# Mutating a minibinder against a Lactococcus ASCH domain-containing protein

The surface this binder covers is a patch of helices and adjoining loops on an ASCH domain-containing protein from Lactococcus. It mixes aromatic and aliphatic side chains with polar groups that can form hydrogen bonds.

Target sequence: MKNHELKLDIRYFDDVKYGKKNFEIRNNDRDFKVGDILELKRFDGSRYVADVGVLGNPYMPVDKEQADTIKVRIKWMSRHLDDYNKLLEDAGLSFSSESVGLTLAIESVINDYFHTNTLPDGYVVLGVDLVKVVEG

Starting minibinder, 79 residues: MELVKTKNAKDENGDPMRIEVYKDGNNYVVKIYAVVKPGQSRLSIRRSAFDAIMKMLEELGVTDEQKKKLKVNLIELKQ

Co-folded model of the target and the binder:
């Protein structure tokens, strides 16, 4: 079980933080495994940032150690965006309005990143859950 | 594999769509025959067929356990 430190773009950070987005799309150059932890740090495309609560300018550039950070655990993995049955099998999901919605959300993020309807070679979809705080 | 129910319909764009349900032992397979336009999401076609599929499965008496193993295939109709 590994801990992977990754940048998470400000466009998606809060959606993951508050449980609205429960997946990540990443190059599997780190050999992700189910059960691994992703330590996701808020990143604006150029710099690590933290929310400082200043009206009209909510994010301040900070050192990596000070960046807003969330931890998620990999629950499932799939390469099969274009094979619906295999994607659902990998995710442990049945055909339902929820699973259809999830696959459309995944496709939308892929379009945002790559301007395609397909998962680029070497990339995986990671189903994730927030890790509860263990200590104060 | 035995064809057990068919529905002919139209999609959101008015193009033809056919949904067939097959029984394969204790399992079911759904085939969606639909026009897929350039750039159209194949996943969105399954979304548009969802209510019809669920109604067909209900009419066939398909159980919740059988629905968990359901396979749904899209077959592209040529224009």

The binder's first helix lies across the patch. Its Leu43, Arg46 and Arg47 cover an area formed by target Tyr84, Val100, Thr103, Leu104 and Glu107. Binder Phe50, Ile53, Met54, Leu70 and Val72 gather around target Phe95, while the binder's fourth strand runs past target Asn85.

All structures and outcomes here come from computed predictions and comparisons between them, with nothing measured. Each mutant is compared with the baseline, the best design so far, and every mutation is in the binder.

## Alanine in place of Val72

With alanine at this fourth-strand position, the mutant ranks lower. Valine touches target Phe95 and forms a backbone hydrogen bond with target Asn85. The mutant cannot be placed reliably, so its contacts are unknown, but a lone methyl group may be too short to reach the ring.

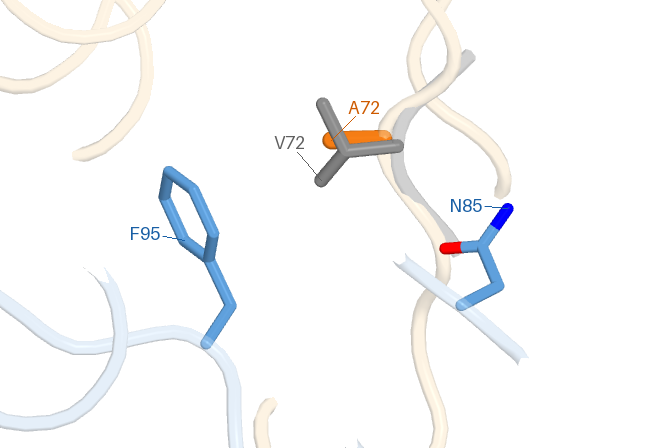
Alanine in place of Val72, overlaid on the earlier pose near target Asn85 and Phe95, with the old side chain gray, the new one orange and target residues blue. The close-ups each come from a single predicted structure, whose polar contacts are dashed; some don't hold up in repeat predictions, and the text doesn't count them.

## Glutamine in place of Phe50

The modelled interface deteriorates sharply with glutamine. From the first helix, Phe50 rests against target Phe95, Ser96 and Ser97. A flexible, polar amide probably substitutes poorly for that broad nonpolar face, although the mutant yields no trustworthy complex to inspect.

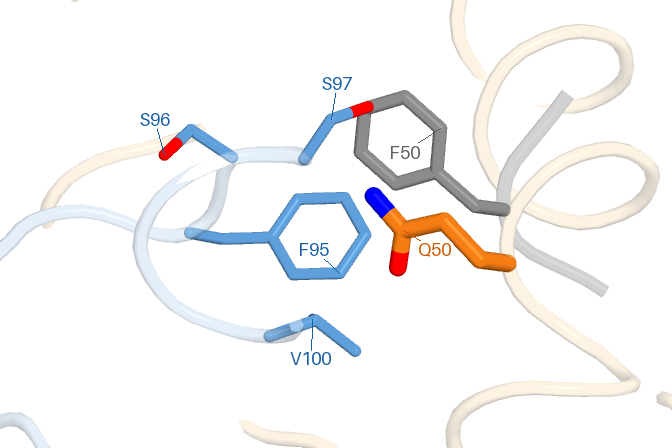
Glutamine in place of Phe50, beside target Phe95, Ser96, Ser97 and Val100.

## Leucine in place of Val72

Leucine is expected to help, and this mutant becomes the baseline. It keeps the backbone hydrogen bond to target Asn85 and the contact with Phe95, and also reaches Tyr84. Together with the alanine result, this suggests that the position rewards nonpolar reach.

Elsewhere, binder Ser41 gains a backbone hydrogen bond to target Glu107, binder Ser44 also bonds to that glutamate, and binder Ile45 replaces Arg46 against target Tyr84. Binder Arg47 loses touch with target Leu104.

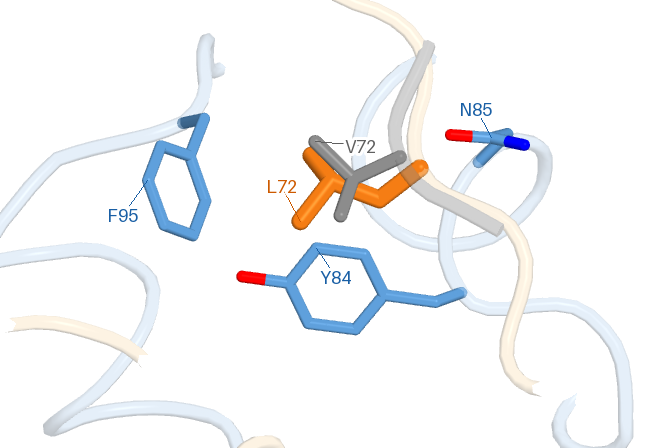
Leucine in place of Val72, with target Tyr84, Asn85 and Phe95.

## Tyrosine in place of Lys67

The predicted effect of this second-helix mutation is negative. Lysine only grazes target Ser94 and Phe95, whereas tyrosine lies against both and hydrogen-bonds to the Phe95 backbone. However, contacts around the first helix rearrange, and the newly gained bonds to target Glu107 disappear. The local gain may be offset by changes farther away.

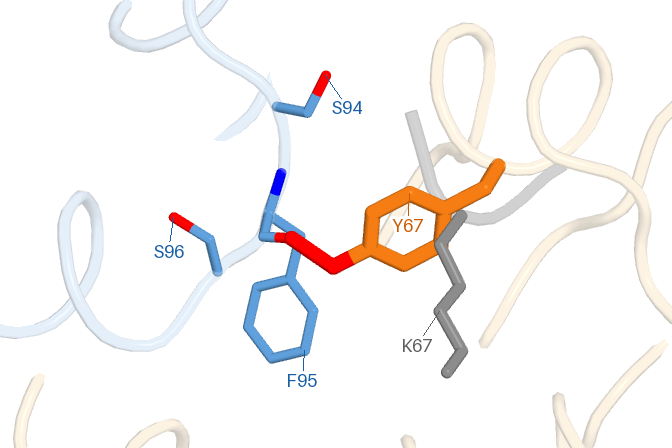
Tyrosine in place of Lys67, near target Ser94, Phe95 and Ser96.

## Arginine in place of Lys71

Arginine on the fourth strand ranks lower than the baseline. Both side chains are long and positively charged, and both touch target Asn85, so the local contacts offer no explanation. Farther off, the first helix trades packing partners, and the recent bonds from binder Ser41 and Ser44 to target Glu107 are lost.

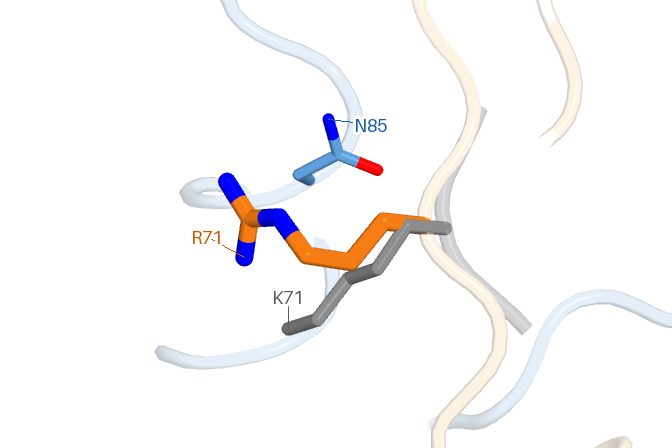
Arginine in place of Lys71, next to target Asn85.

## Tyrosine in place of Lys68

This mutation in the second helix is expected to hurt. Lys68 leans on target Ser94, and with tyrosine the binder's placement becomes uncertain. A rigid ring may fit beside this target loop less easily than a flexible, charged chain.

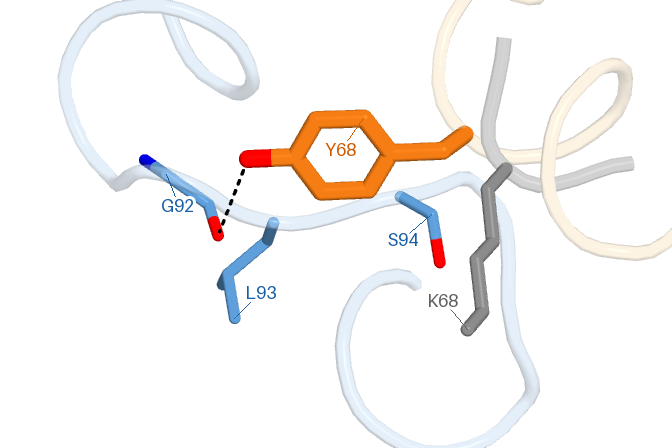
Tyrosine in place of Lys68, by target Gly92, Leu93 and Ser94.

## Isoleucine in place of Met54

The modelled interaction gets weaker with isoleucine. Met54 extends from the first helix to target Phe95, while the mutant has no dependable docked structure. Both residues are nonpolar, so shape is the likelier issue: isoleucine is shorter and branches close to the backbone.

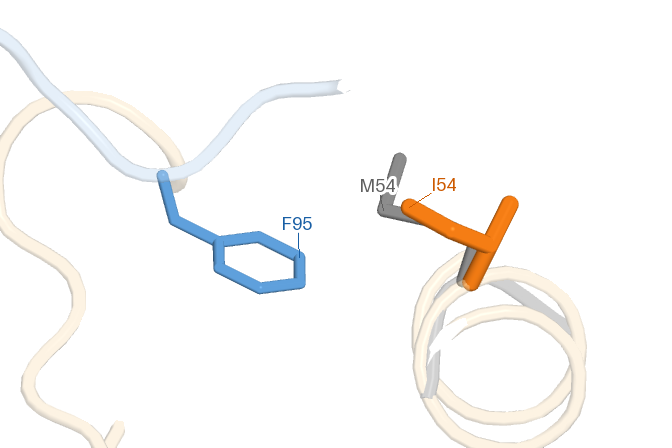
Isoleucine in place of Met54, with target Phe95.

## Phenylalanine in place of Leu70

This mutant ranks far lower. Leu70 sits in a binder loop and touches target Phe95, but with phenylalanine the prediction settles on no reliable arrangement. Aromatic rings often pair well, yet another one may overcrowd the side chains already surrounding the target's ring.

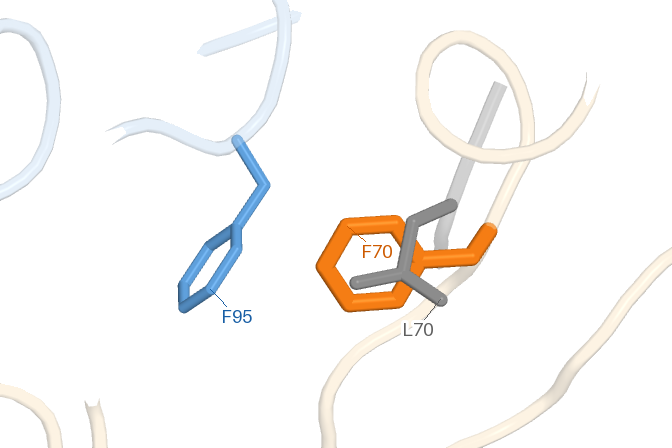
Phenylalanine in place of Leu70, with target Phe95.

## Phenylalanine in place of Leu43

The modelled interface improves greatly, and Phe43 joins Leu72 in the baseline. In the preceding baseline, this first-helix leucine touches target Leu81 and Leu87. Phenylalanine spans target Leu81, Tyr84, Thr103, Leu104 and Glu107, suggesting that its larger, flat surface fills the space between the target's helices more fully.

Binder Arg46 also returns to target Tyr84, and binder Arg47 gains contact with target Val100 and Leu104. The contacts that binder Ser41, Ser44 and Ile45 acquired alongside Leu72 are lost, so they appear dispensable here.

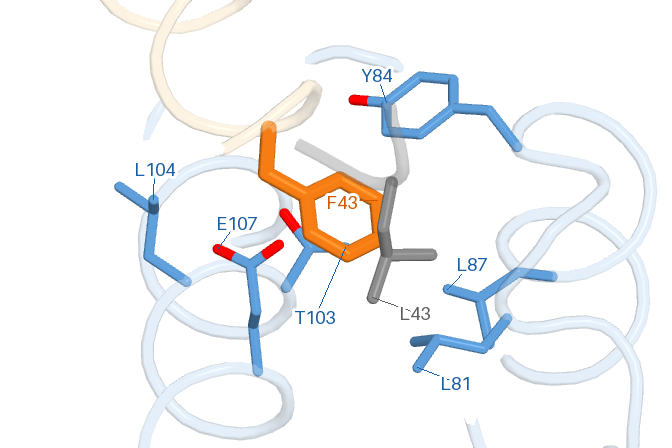
Phenylalanine in place of Leu43, with the old binder overlaid on the new pose, among target Leu81, Tyr84, Leu87, Thr103, Leu104 and Glu107.

## Valine in place of Phe50

Valine has a strongly negative predicted effect. It keeps contact with target Phe95 and picks up Val100, but gives up Ser96 and Ser97. Nonpolar character alone seems insufficient without the ring's reach along this stretch of the target.

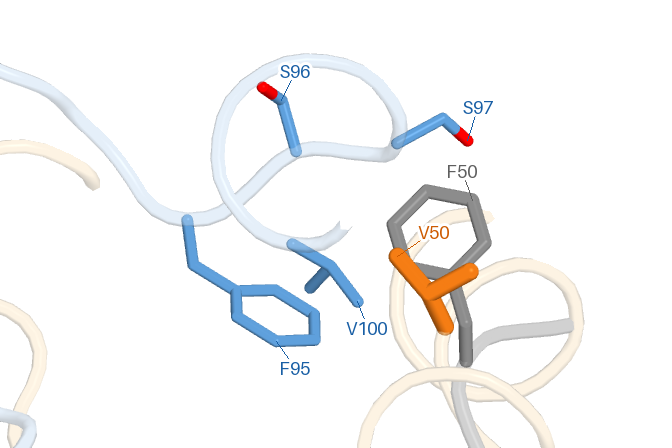
Valine in place of Phe50, facing target Phe95, Ser96, Ser97 and Val100.

## Histidine in place of Phe50

With histidine, the modelled interaction gets much weaker. No credible pose emerges to show whether phenylalanine's contacts with target Phe95, Ser96 and Ser97 survive. Histidine is aromatic but smaller and more polar, so the substitutions tried here suggest a need for both size and hydrophobicity.

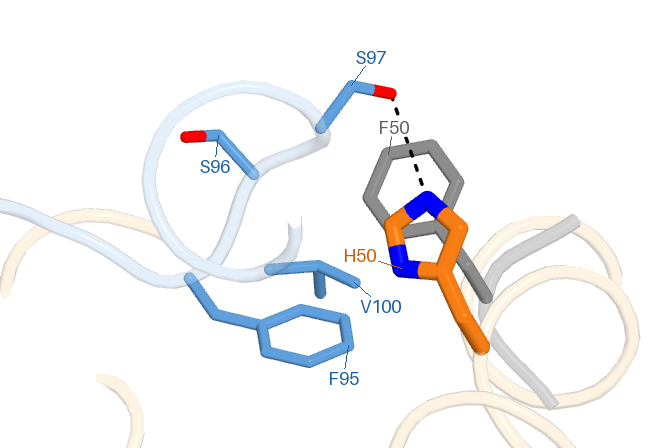
Histidine in place of Phe50, near target Phe95, Ser96, Ser97 and Val100.

## Glutamine in place of Arg46

Glutamine at this first-helix position is expected to hurt considerably. Like arginine, it touches target Tyr84, but binder Leu72 loses that tyrosine and binder Phe43 loses target Leu104. Binder Arg47 gains a hydrogen bond to target Thr103 and a salt bridge with Glu107, and binder Phe50 reaches target Val100. These additions apparently cannot repay the loss of arginine and the nearby packing.

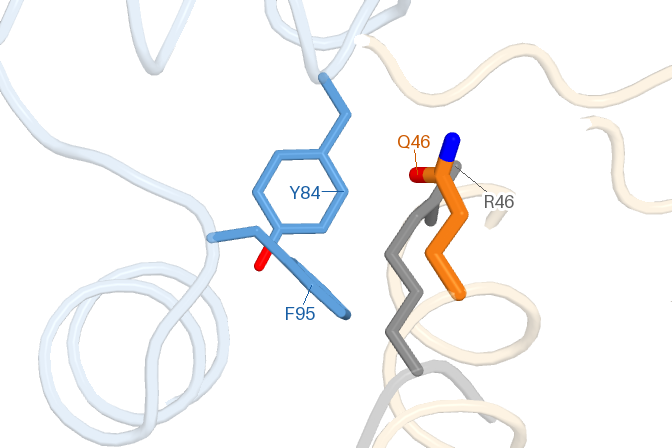
Glutamine in place of Arg46, with target Tyr84 and Phe95.

## Arginine in place of Lys71

On the baseline containing Phe43, the predicted effect is positive, and Arg71 is carried forward. It touches target Asn85 just as lysine does, and the only new contact is between binder Phe50 and target Val100. That leaves the cause unclear, but the reversal shows that a mutation's predicted value can depend on the surrounding sequence.

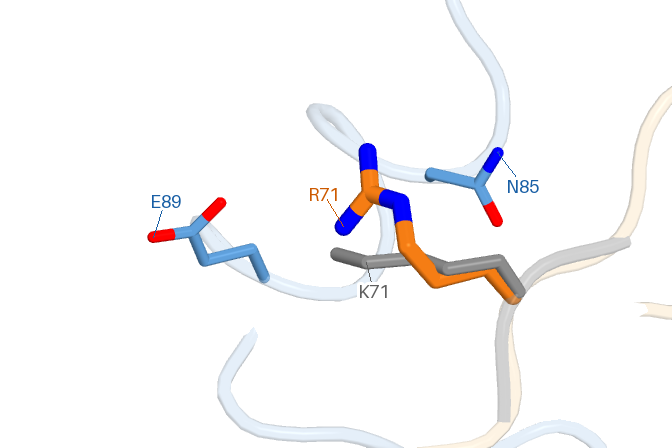
Arginine in place of Lys71, near target Asn85 and Glu89.

## Valine in place of Phe50

With Arg71 present, valine again ranks far lower. It retains target Phe95 and Val100 but loses Ser96 and Ser97, while binder Phe43 loses its contact with target Leu87. The preference for the larger side chain holds in both backgrounds.

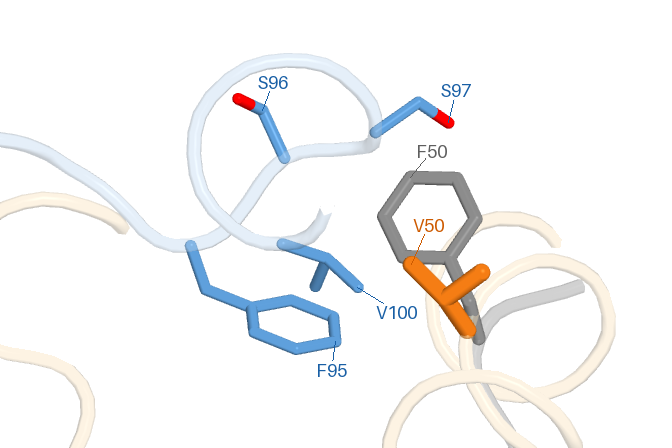
Valine in place of Phe50, alongside target Phe95, Ser96, Ser97 and Val100.

## Tyrosine in place of Lys67

On this baseline, tyrosine leaves the ranking essentially unchanged, so lysine stays. The ring turns a glancing contact with target Ser94 into a fuller one and hydrogen-bonds to the backbone of Phe95. Meanwhile, binder Met54 loses target Phe95, which may cancel the gain.

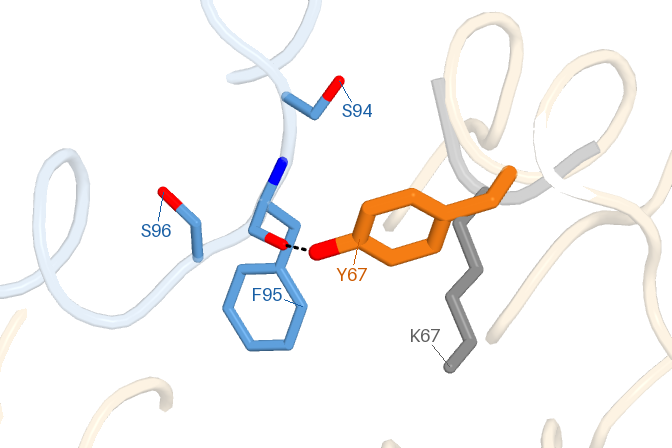
Tyrosine in place of Lys67, beside target Ser94, Phe95 and Ser96.

## Tyrosine in place of Arg46

The modelled interface deteriorates with tyrosine here. The position still touches target Tyr84, but binder Leu72 no longer does, and binder Asn73 loses its hydrogen bond to target Asn85. Since glutamine also disturbs Leu72, arginine may help hold the helix and strand in a suitable arrangement around the target's tyrosine.

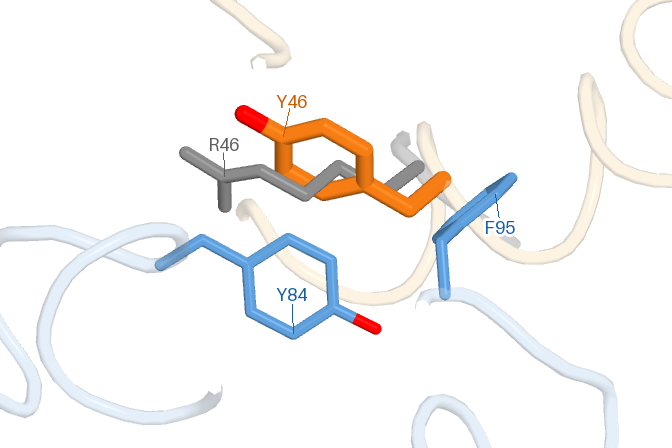
Tyrosine in place of Arg46, with target Tyr84 and Phe95.

## Leucine in place of Lys67

Leucine is expected to hurt. Lysine skims target Ser94, and leucine makes only marginal contact with Ser94 and Phe95, while binder Phe43 loses target Leu87. The mutation probably removes a well-solvated charge without burying much nonpolar surface in return.

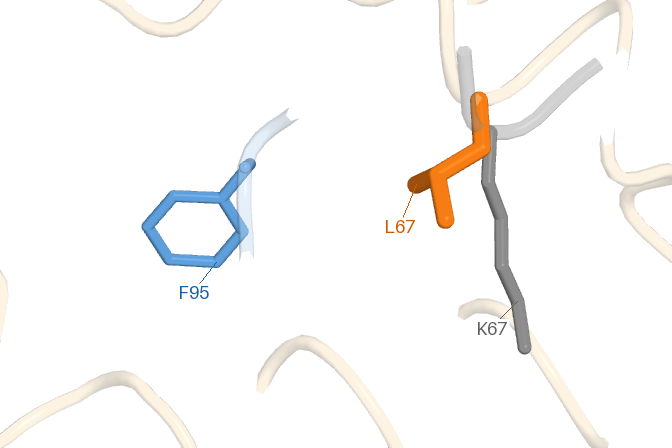
Leucine in place of Lys67, near target Phe95.

## Threonine in place of Arg47

The modelled interaction gets far weaker with threonine in the first helix. It touches target Val100 and Leu104 as arginine does, but the binder shifts and its Phe43 loses target Leu104. A short, branched side chain may keep the same partners only by moving the helix to a less favorable position.

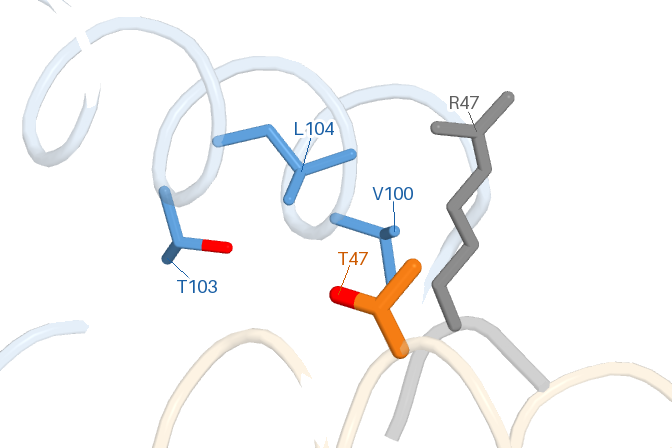
Threonine in place of Arg47, by target Val100, Thr103 and Leu104.

## The resulting design

The best design carries phenylalanine in place of Leu43, arginine in place of Lys71 and leucine in place of Val72. It ranks far higher than the start, and its interface is predicted with confidence.

Final sequence: MELVKTKNAKDENGDPMRIEVYKDGNNYVVKIYAVVKPGQSRFSIRRSAFDAIMKMLEELGVTDEQKKKLRLNLIELKQ

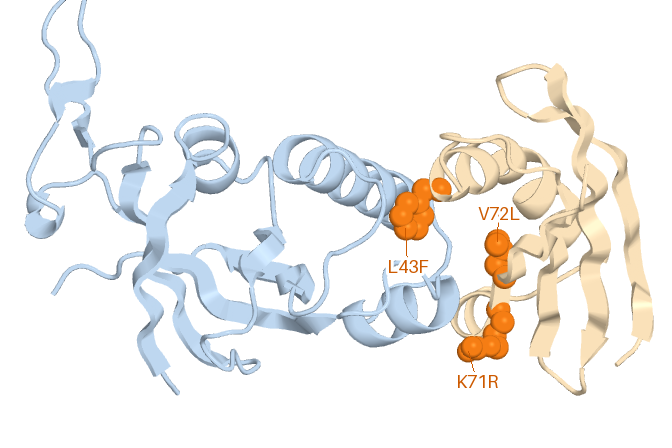
The whole final complex, with the target pale blue, the binder pale orange and the side chains that differ from the start as orange spheres.

## What this target wants from a binder

The predictions favor well-fitted nonpolar packing around target Tyr84 and Phe95. On the binder, that means phenylalanine at position 43 to span the target's helices, phenylalanine at 50 to cover target Phe95 through Ser97 and Val100, and leucine at 72 to reach both aromatic rings. Binder Ile53, Met54 and Leu70 complete the cluster around target Phe95.

They also favor arginine at binder position 46, against target Tyr84, and at 47, against target Val100 and Leu104. Arginine at 71, beside target Asn85, is preferred only in the background containing Phe43. The modelled hydrogen bonds link binder Asn73 and the Leu72 backbone to target Asn85, and binder Ser41 to target Glu107.

In the binder, the predictions disfavor smaller or more polar residues at 50, alanine at 72, isoleucine at 54, aromatic rings at 68 or 70, and the tested replacements for Arg46 and Arg47. Neither tyrosine nor leucine improves on Lys67. An added contact is best judged together with what happens to the packing across the rest of the modelled interface.